# A nanobody against a peptidase

A tyrosine stands out as the only aromatic residue in the site we are examining. The target is a peptidase, or possibly one domain of it, and the site is mostly helical. The binder is a nanobody of 126 residues.

Target sequence: MIKSFGHRALKRLYEQDDGSRLPQDMVPRIAAILAALDSAGSPQDLDRPSLRLHPLKGKRQGKWAVTVRANWRITFSMSDGNAFDVDFEDYH

Starting nanobody: EVQLLESGGGLVQAGDSLRLSCAASGRTVLIPAMGWFRQAPGKEREFVAAIRFLDDSTYYADSVKGRFTISRDNAKNTVYLQMNSLKPEDTAIYYCAAARKLRRDGYYYPDEYNYWGQGTQVTVSS

Backbone model:
């Protein structure tokens, strides 16, 4: 289950099926990632080659990232089968 | 409150092809997977094919591998089953199904699916 968001447009998509505040060409893939996070028991449930799941380091240690497309990614932490601070960012 | 609507069933001859469609509506954003099951008279509902939305990975019953292809339209919540080289034993009611939560390797099992369509009849004559 997703318990919190760092991104208002992700929360809107998850809670209201409203992807209008996200890049439209990415909405189907963002929705698929949110659905997977909602049912995941651990980060490994998102370990697919195209997602490039990896842990974050330094000041973001304890978080994970998956690729949406190009430099865009979704970041999150997980505890006890729940996802927290789910965010959508442009990474350089 | 997901609603599923199948279409494309009918009567065909052995060796023919048929394409089934399943349109999903309602609160569909949290659907991680959809699949097709079938039920012949006097038999249990059996798995045919599934697709996971995370990476579009596909799964097939051994009896349909190489003949059937599951796909979806990313712009719509519509899933397709392309059925080629149809045989009389493919005759059944075909059901579209959607999962709210799907365990690893749970795609085979009807009990893992929360939403079901009404079914569409496929009849293959010899």
């Amino acid at each position: 289950m997703i318990k919190s968001f760092g991104h208002r447009a992700l929360k809107r998509l998850y809670e209201q099926d409203d992807g209008s505040r996200l890049p439209q060409d990415m909405v189907p893939r963002i929705a698929a990632i949110l659905a997977a996070l909602d049912s995941a028991g651990s980060p490994q449930d998102l370990d697919r080659p195209s997602l490039r799941l990896h842990p974050l380091k330094g000041k973001r240690q304890g978080k994970w990232a998956v690729t949406v497309r190009a430099n865009w990614r979704i970041t999150f932490s997980m505890s006890d089968g729940n996802a927290f601070d789910v965010d959508f960012e442009d990474y350089h | 409150e997901v609603q599923l609507l199948e279409s494309g069933g009918g009567l065909v001859q052995a060796g023919d092809s048929l394409r089934l469609s399943c349109a999903a509506s309602g609160r569909t954003v949290l659907i991680p997977a959809m699949g097709w099951f079938r039920q012949a008279p006097g038999k249990e509902r059996e798995f045919v094919a599934a697709i996971r939305f995370l990476d579009d990975s596909t799964y097939y019953a051994d009896s349909v591998k190489g003949r059937f292809t599951i796909s979806r339209d990313n712009a719509k919540n519509t899933v397709y089953l392309q059925m080629n080289s149809l045989k009389p034993e493919d005759t059944a009611i075909y059901y579209c199904a959607a999962a709210r939560k799907l365990r690893r390797d749970g795609y085979y099992y009807p009990d893992e699916y929360n939403y079901w369509g009404q079914g569409t009849q496929v009849t293959v004559s010899s």

Every structure and outcome here comes from computation, and none from experiment. Residues are numbered sequentially along each chain, not by an antibody scheme. Mutations are always in the binder, and each trial is compared with the incumbent, the best design so far.

At the start, the binder's CDR1 loop lies against target Leu13, Tyr14, Asp17 and Ala31. CDR2 meets the region around target Arg48, and CDR3 reaches target Asp45.

## Where the three loops meet the target

Does Leu30Ala make this binder stickier? Leu30, in CDR1, packs against target Tyr14. No, it is predicted to be far less sticky, and the model cannot place it with confidence. Alanine probably leaves too little hydrocarbon to cover the tyrosine ring.

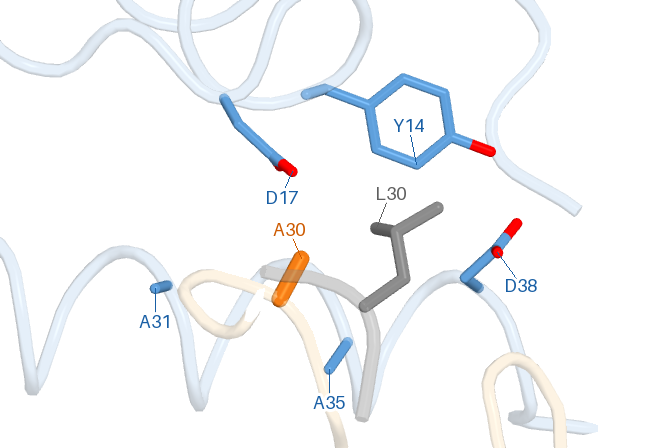
Leu30Ala near target Tyr14, Ala35 and Asp38, with the old side chain gray, the new one orange and target residues blue. These views use one predicted model apiece and draw its polar contacts as dashes; the discussion ignores those that don't recur across predictions.

What would you expect from Asp55Glu with Lys101Leu? Asp55, in CDR2, forms a salt bridge with target Arg48, while Lys101, in CDR3, grazes target Asp38 and Ser39. Expect much weaker binding, with no reliable pose. A longer acid may misalign the bridge, or leucine may suit its polar neighbors poorly, but we cannot separate the two.

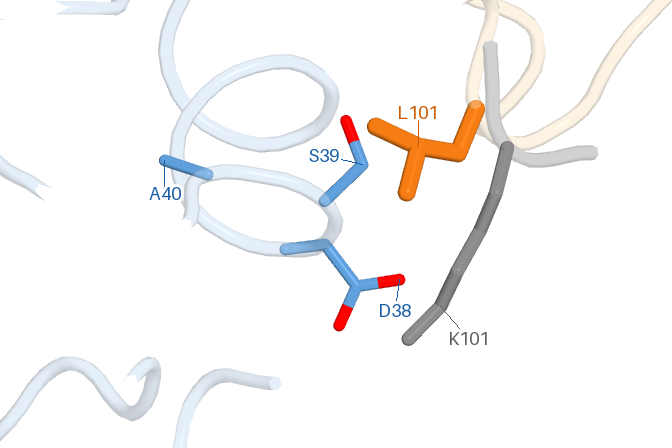
Lys101Leu, laid onto the earlier design's pose, near target Asp38, Ser39 and Ala40.

Does binding rise after Leu30Met and Phe53Leu? Leu30 rests on target Tyr14, and Phe53, in CDR2, only brushes target Ala32. No, predicted binding falls, and the pose is uncertain. Flexible methionine may fit the ring less snugly, though the smaller residue at 53 could equally be responsible.

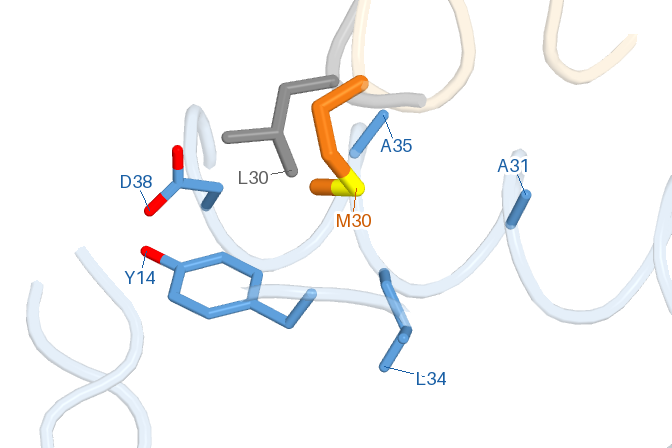
Leu30Met beside target Tyr14, Leu34 and Asp38.

## The margins of CDR2 and CDR3

Is the binder stickier with Lys101Glu? The lysine sits at the edge of target Asp38 and Ser39. No, the model makes it less sticky. Glutamate packs against target Ser39, but binder Arg104 loses its salt bridge to target Asp45. A negative charge is plausibly unwelcome beside this acidic stretch.

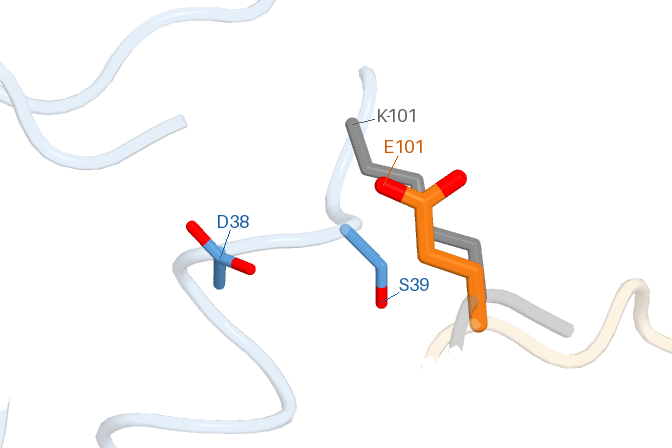
Lys101Glu beside target Asp38 and Ser39.

What should we expect from Arg52Ala in CDR2 with Asp111Ser in CDR3? Neither original residue touches the target steadily. Expect stronger binding, and both mutations enter the incumbent.

The new residues make no steady contact either. Elsewhere, framework Asn74 now packs on target Pro28, and the backbone of binder Leu102 hydrogen-bonds to target Ser39. Binder Arg27 and Thr28 lose hydrogen bonds to target Glu15 and Asp17, respectively, and binder Arg104 loses its bridge to target Asp45. The loops may have settled differently, but neither mutation can claim the credit alone.

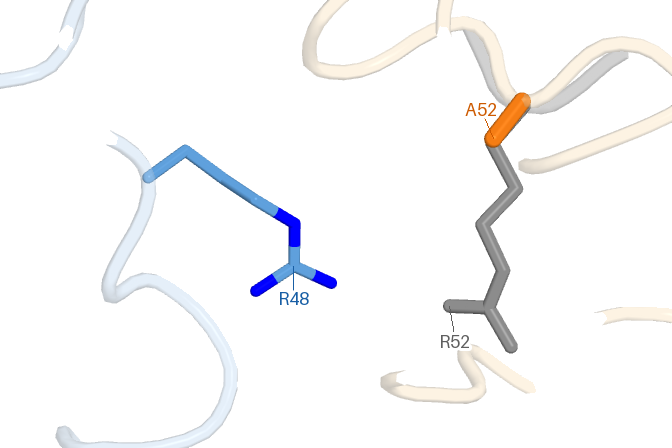
Arg52Ala, with target Arg48 nearby.

## CDR1 and its neighbors

Does binding rise after Leu30Val? In the new incumbent, Leu30 packs against both Tyr14 and Asp38 of the target. No, it falls in the prediction. Valine keeps the tyrosine contact but loses the aspartate, probably because it is one carbon too short to span them.

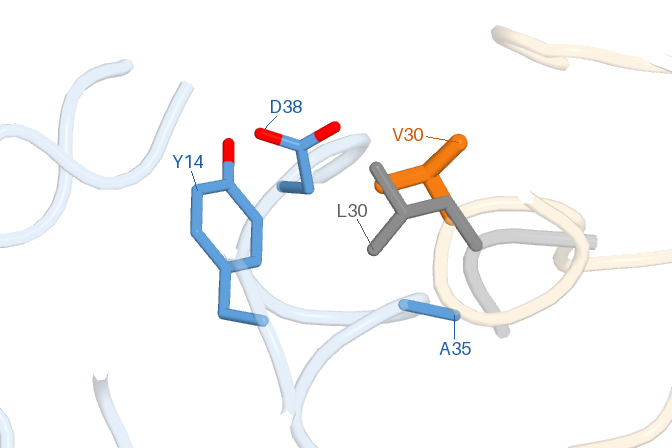
Leu30Val near target Tyr14, Ala35 and Asp38.

Do Val29Ile and Lys101Asn make the binder stickier? Val29 nestles among target Leu13, Asp17 and Ala31, while Lys101 skims target Ser39. No, the computed result is less sticky. Isoleucine keeps all three partners, and asparagine lightly touches target Asp38 and Ser39, yet the recently gained contacts of binder Asn74 and Leu102 disappear. Added bulk or lost charge could be shifting the binder.

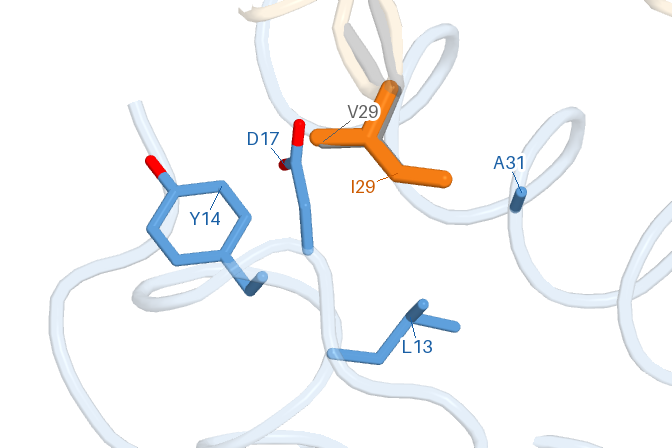
Val29Ile among target Leu13, Tyr14, Asp17 and Ala31.

What would you expect of Met34Val? This CDR1 methionine has no steady partner on the target. Expect roughly unchanged binding. Valine also stays out of the interface, which likely explains the indifference. Binder Thr28 regains its backbone hydrogen bond to target Asp17, but the incumbent stays.

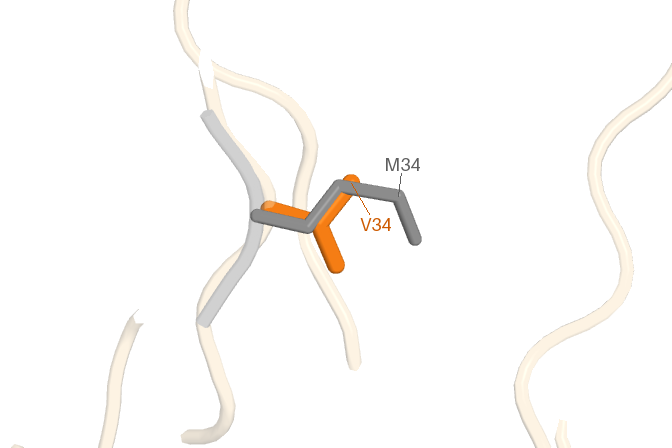
Met34Val, with no target residue close enough to draw.

Does binding rise with Leu30Ile and Asp55Gly? Leu30 spans target Tyr14 and Asp38, and Asp55 pairs with target Arg48. No, predicted binding falls steeply, and no trustworthy pose emerges. Isoleucine branches closer to the backbone than leucine, and glycine cannot form a salt bridge, so either could be costly.

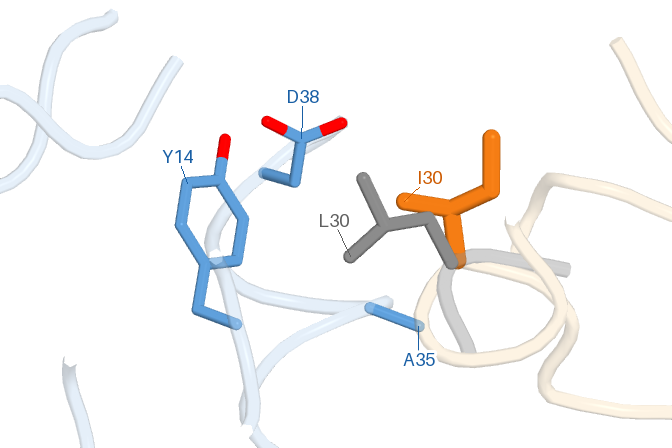
Leu30Ile near target Tyr14, Ala35 and Asp38.

## Around the target's Arg48

Does Arg104Asn make the binder stickier? Arg104, in CDR3, now hydrogen-bonds to the backbone of target Gln44. Yes, it is modelled as stickier, and this design becomes the incumbent. Asparagine hydrogen-bonds to target Arg48 instead. A short, neutral amide can accept a bond from that arginine, and may also spare it a nearby positive charge.

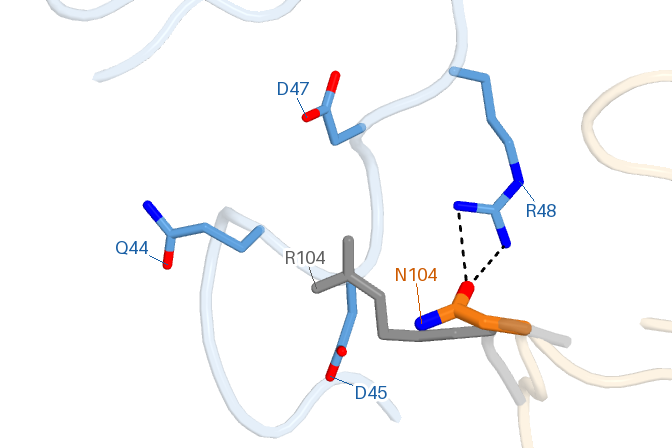
Arg104Asn near target Gln44, Asp45, Asp47 and Arg48.

What would you expect from Leu54Tyr? Leu54, in CDR2, sits among target Ile33, Ala36, Arg48 and Leu51. Expect far weaker binding, with the binder's placement left in doubt. This largely hydrophobic hollow seems sized for leucine, with little room for a rigid ring and its hydroxyl.

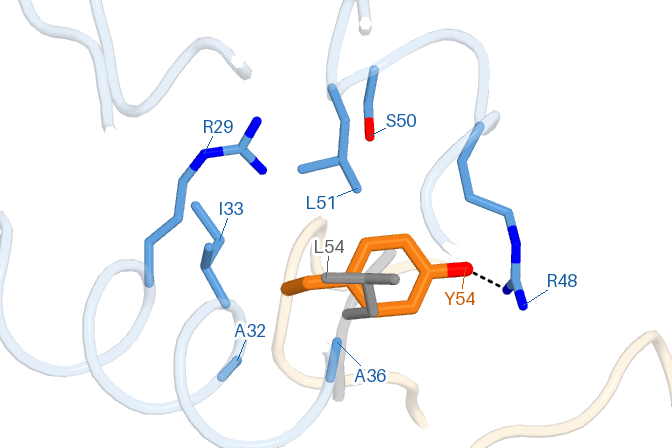
Leu54Tyr among target Ile33, Ala36, Arg48 and Leu51.

## CDR1 and CDR3 along the target's helices

Does binding rise after Pro32Asn? Pro32, in CDR1, makes only glancing contact with target Ala35. Yes, predicted binding rises, and the incumbent takes on Asn32. It packs against target Ala35 and hydrogen-bonds to the backbone of both Ala35 and Ala36. Small alanines probably leave the helix backbone accessible to an amide, whereas proline has no hydrogen to donate.

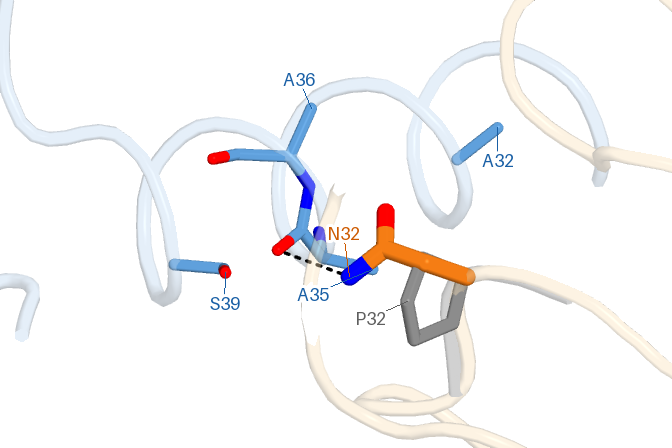
Pro32Asn beside target Ala32, Ala35, Ala36 and Ser39.

Do Arg27Tyr and Val29Leu, both in CDR1, make it stickier? Arg27 hydrogen-bonds to the backbone of target Tyr14, and Val29 packs on target Leu13, Tyr14, Asp17 and Ala31. No, it is predicted to be much less sticky.

Tyr27 keeps the backbone bond and packs on target Asp17, but Leu29 loses that aspartate, as do both hydrogen bonds from binder Thr28. Binder Asn32 trades its bond to target Ala35 for one to Ser39, which binder Lys101 now packs against. One or both larger shapes may displace CDR1.

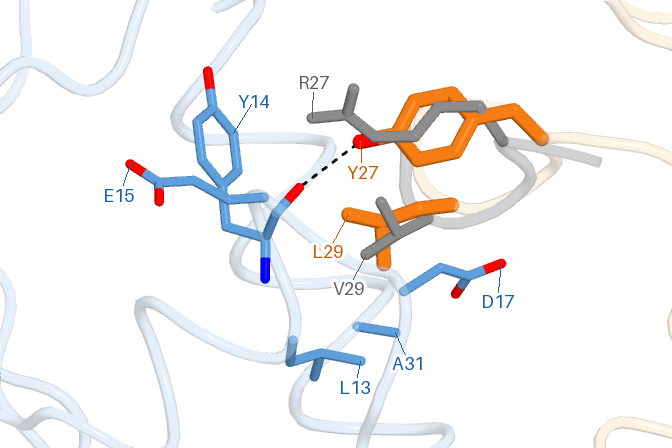
Arg27Tyr and Val29Leu near target Leu13, Tyr14, Glu15, Asp17 and Ala31.

What would you expect from Lys101Asn on its own? The lysine has just a light touch on target Ser39. Expect much weaker binding. Asparagine packs on that serine, and binder Arg103 gains a salt bridge to target Asp45. However, binder Arg27 and Val29 lose target Tyr14, and Thr28 loses a bond to target Asp17. Since every replacement of Lys101 has accompanied a loss, its charge near target Asp38 may matter more than its contacts suggest.

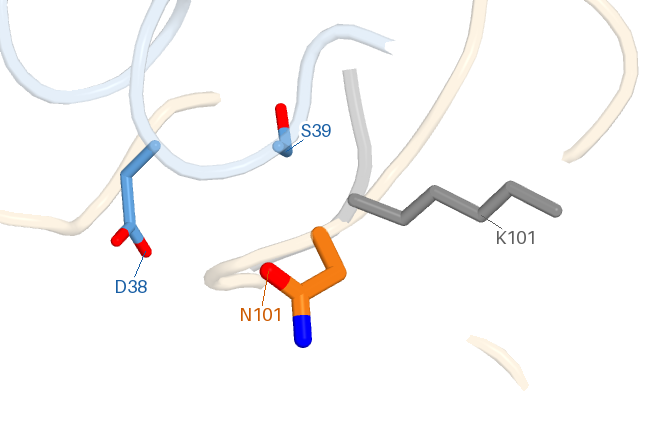
Lys101Asn beside target Asp38 and Ser39.

Does binding rise after Arg27Glu with Leu102Glu? Arg27 bonds to the backbone of target Tyr14. Leu102, in CDR3, packs on target Ala36 and Asp45 while its backbone bonds to Ser39. No, computed binding falls sharply.

Glu102 keeps the backbone bond and gains a salt bridge to target Arg48, but gives up the packing. Glu27 has no steady contact, and binder Thr28 and Val29 each lose a contact with target Asp17. Both new acids lie near target aspartates, so repulsion at either could outweigh the bridge.

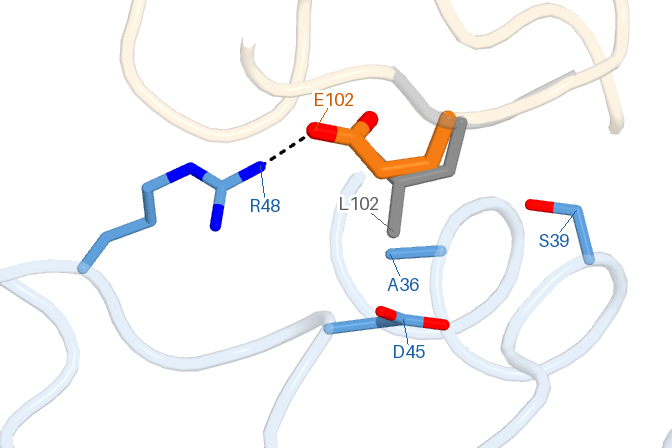
Leu102Glu near target Ala36, Ser39, Asp45 and Arg48.

Is the binder stickier with Leu102Tyr? Leu102 lies against target Ala36 and Asp45, with its backbone bond to Ser39. No, the prediction is far less sticky. Tyrosine keeps all those contacts, but binder Val29 loses target Tyr14 and binder Leu54 loses target Arg48. The ring may lever the other loops out of position.

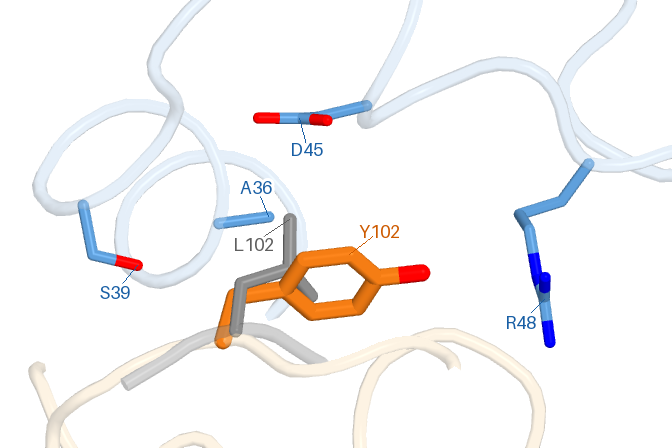
Leu102Tyr near target Ala36, Ser39, Asp45 and Arg48.

What should we expect from Phe53Ile with Leu102Phe? Phe53 grazes target Ala32, and Leu102 meets target Ala36, Ser39 and Asp45. Expect far weaker binding. Both replacements keep their partners, yet binder Val29 and Leu54 lose the same contacts as with tyrosine, and Thr28 drops a bond to target Asp17. That resemblance points toward aromatic bulk at 102, though Ile53 may contribute.

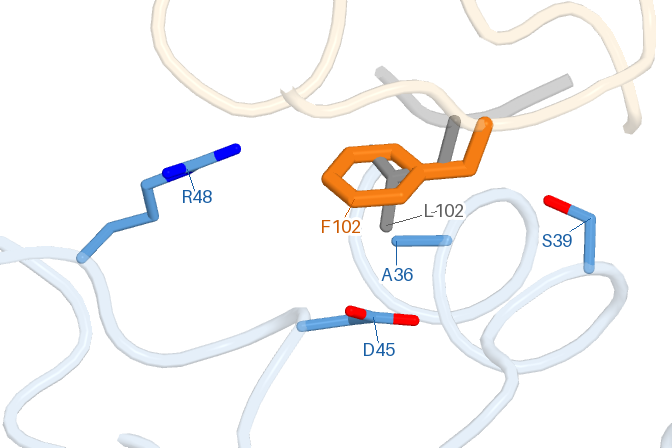
Leu102Phe near target Ala36, Ser39, Asp45 and Arg48.

Does binding rise after Asn32His? Asn32 packs on target Ala35 and bonds to the backbone of Ala35 and Ala36. No, it falls a long way in the model. Histidine packs on both alanines and bonds to target Ser39, but retains only the Ala35 backbone bond. Binder Thr28 loses a bond to target Asp17, binder Val29 loses target Tyr14, and binder Leu102 loses target Ser39. The larger ring seems to make local contacts at the expense of the overall fit.

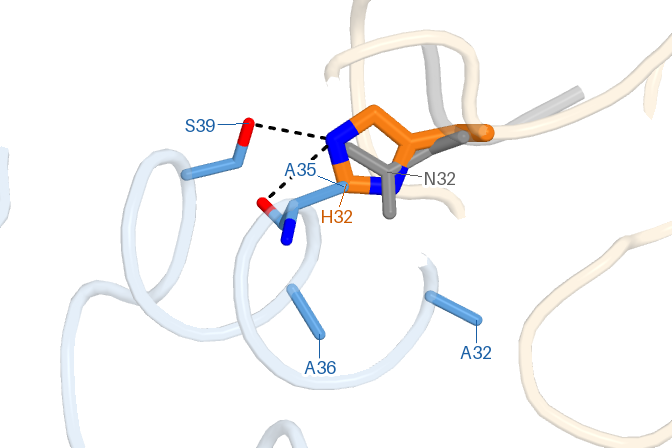
Asn32His beside target Ala32, Ala35, Ala36 and Ser39.

## The whole interface

The best design carries Pro32Asn, Arg52Ala, Arg104Asn and Asp111Ser. It is predicted to bind far better than the starting nanobody, and its interface is modelled with confidence.

Its sequence: EVQLLESGGGLVQAGDSLRLSCAASGRTVLINAMGWFRQAPGKEREFVAAIAFLDDSTYYADSVKGRFTISRDNAKNTVYLQMNSLKPEDTAIYYCAAARKLRNDGYYYPSEYNYWGQGTQVTVSS

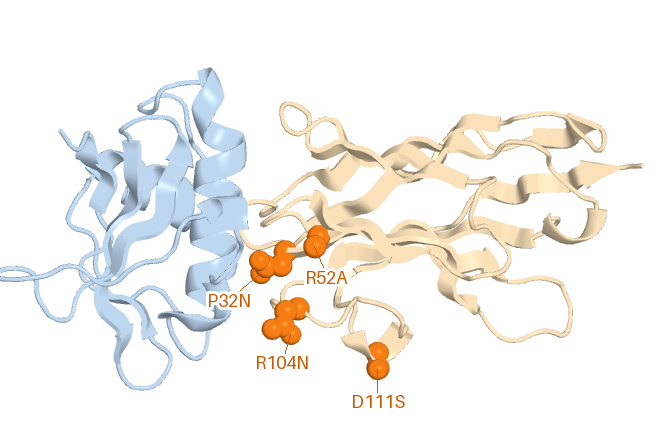
The final complex, with the target pale blue, the binder pale orange and the side chains that differ from the start as orange spheres.

So what does this target want? The predictions favor medium-sized aliphatic side chains at the main packing sites: binder Leu30 across target Tyr14 and Asp38, Leu54 in the hollow by target Ile33 and Leu51, and Leu102 on target Ala36 and Asp45. Binder Val29 fits beside target Leu13, though its replacements were only tried in pairs.

Around these, the models favor well-placed polar groups. Binder Asn32 reaches the helix backbone, Thr28 holds target Asp17, and Lys101 keeps a positive charge near target Asp38. Binder Arg27 bonds to the backbone of target Tyr14 and Asp55 pairs with target Arg48, though neither was mutated alone. Asparagine is preferred to arginine at 104, even though its bond to Arg48 is not among the final contacts.

The predictions argue against shortening Leu30, removing the charge at 101, or putting aromatic rings at 32, 54 or 102. They also warn against judging a mutation by its own contacts, since several kept or added contacts locally while the other loops lost theirs.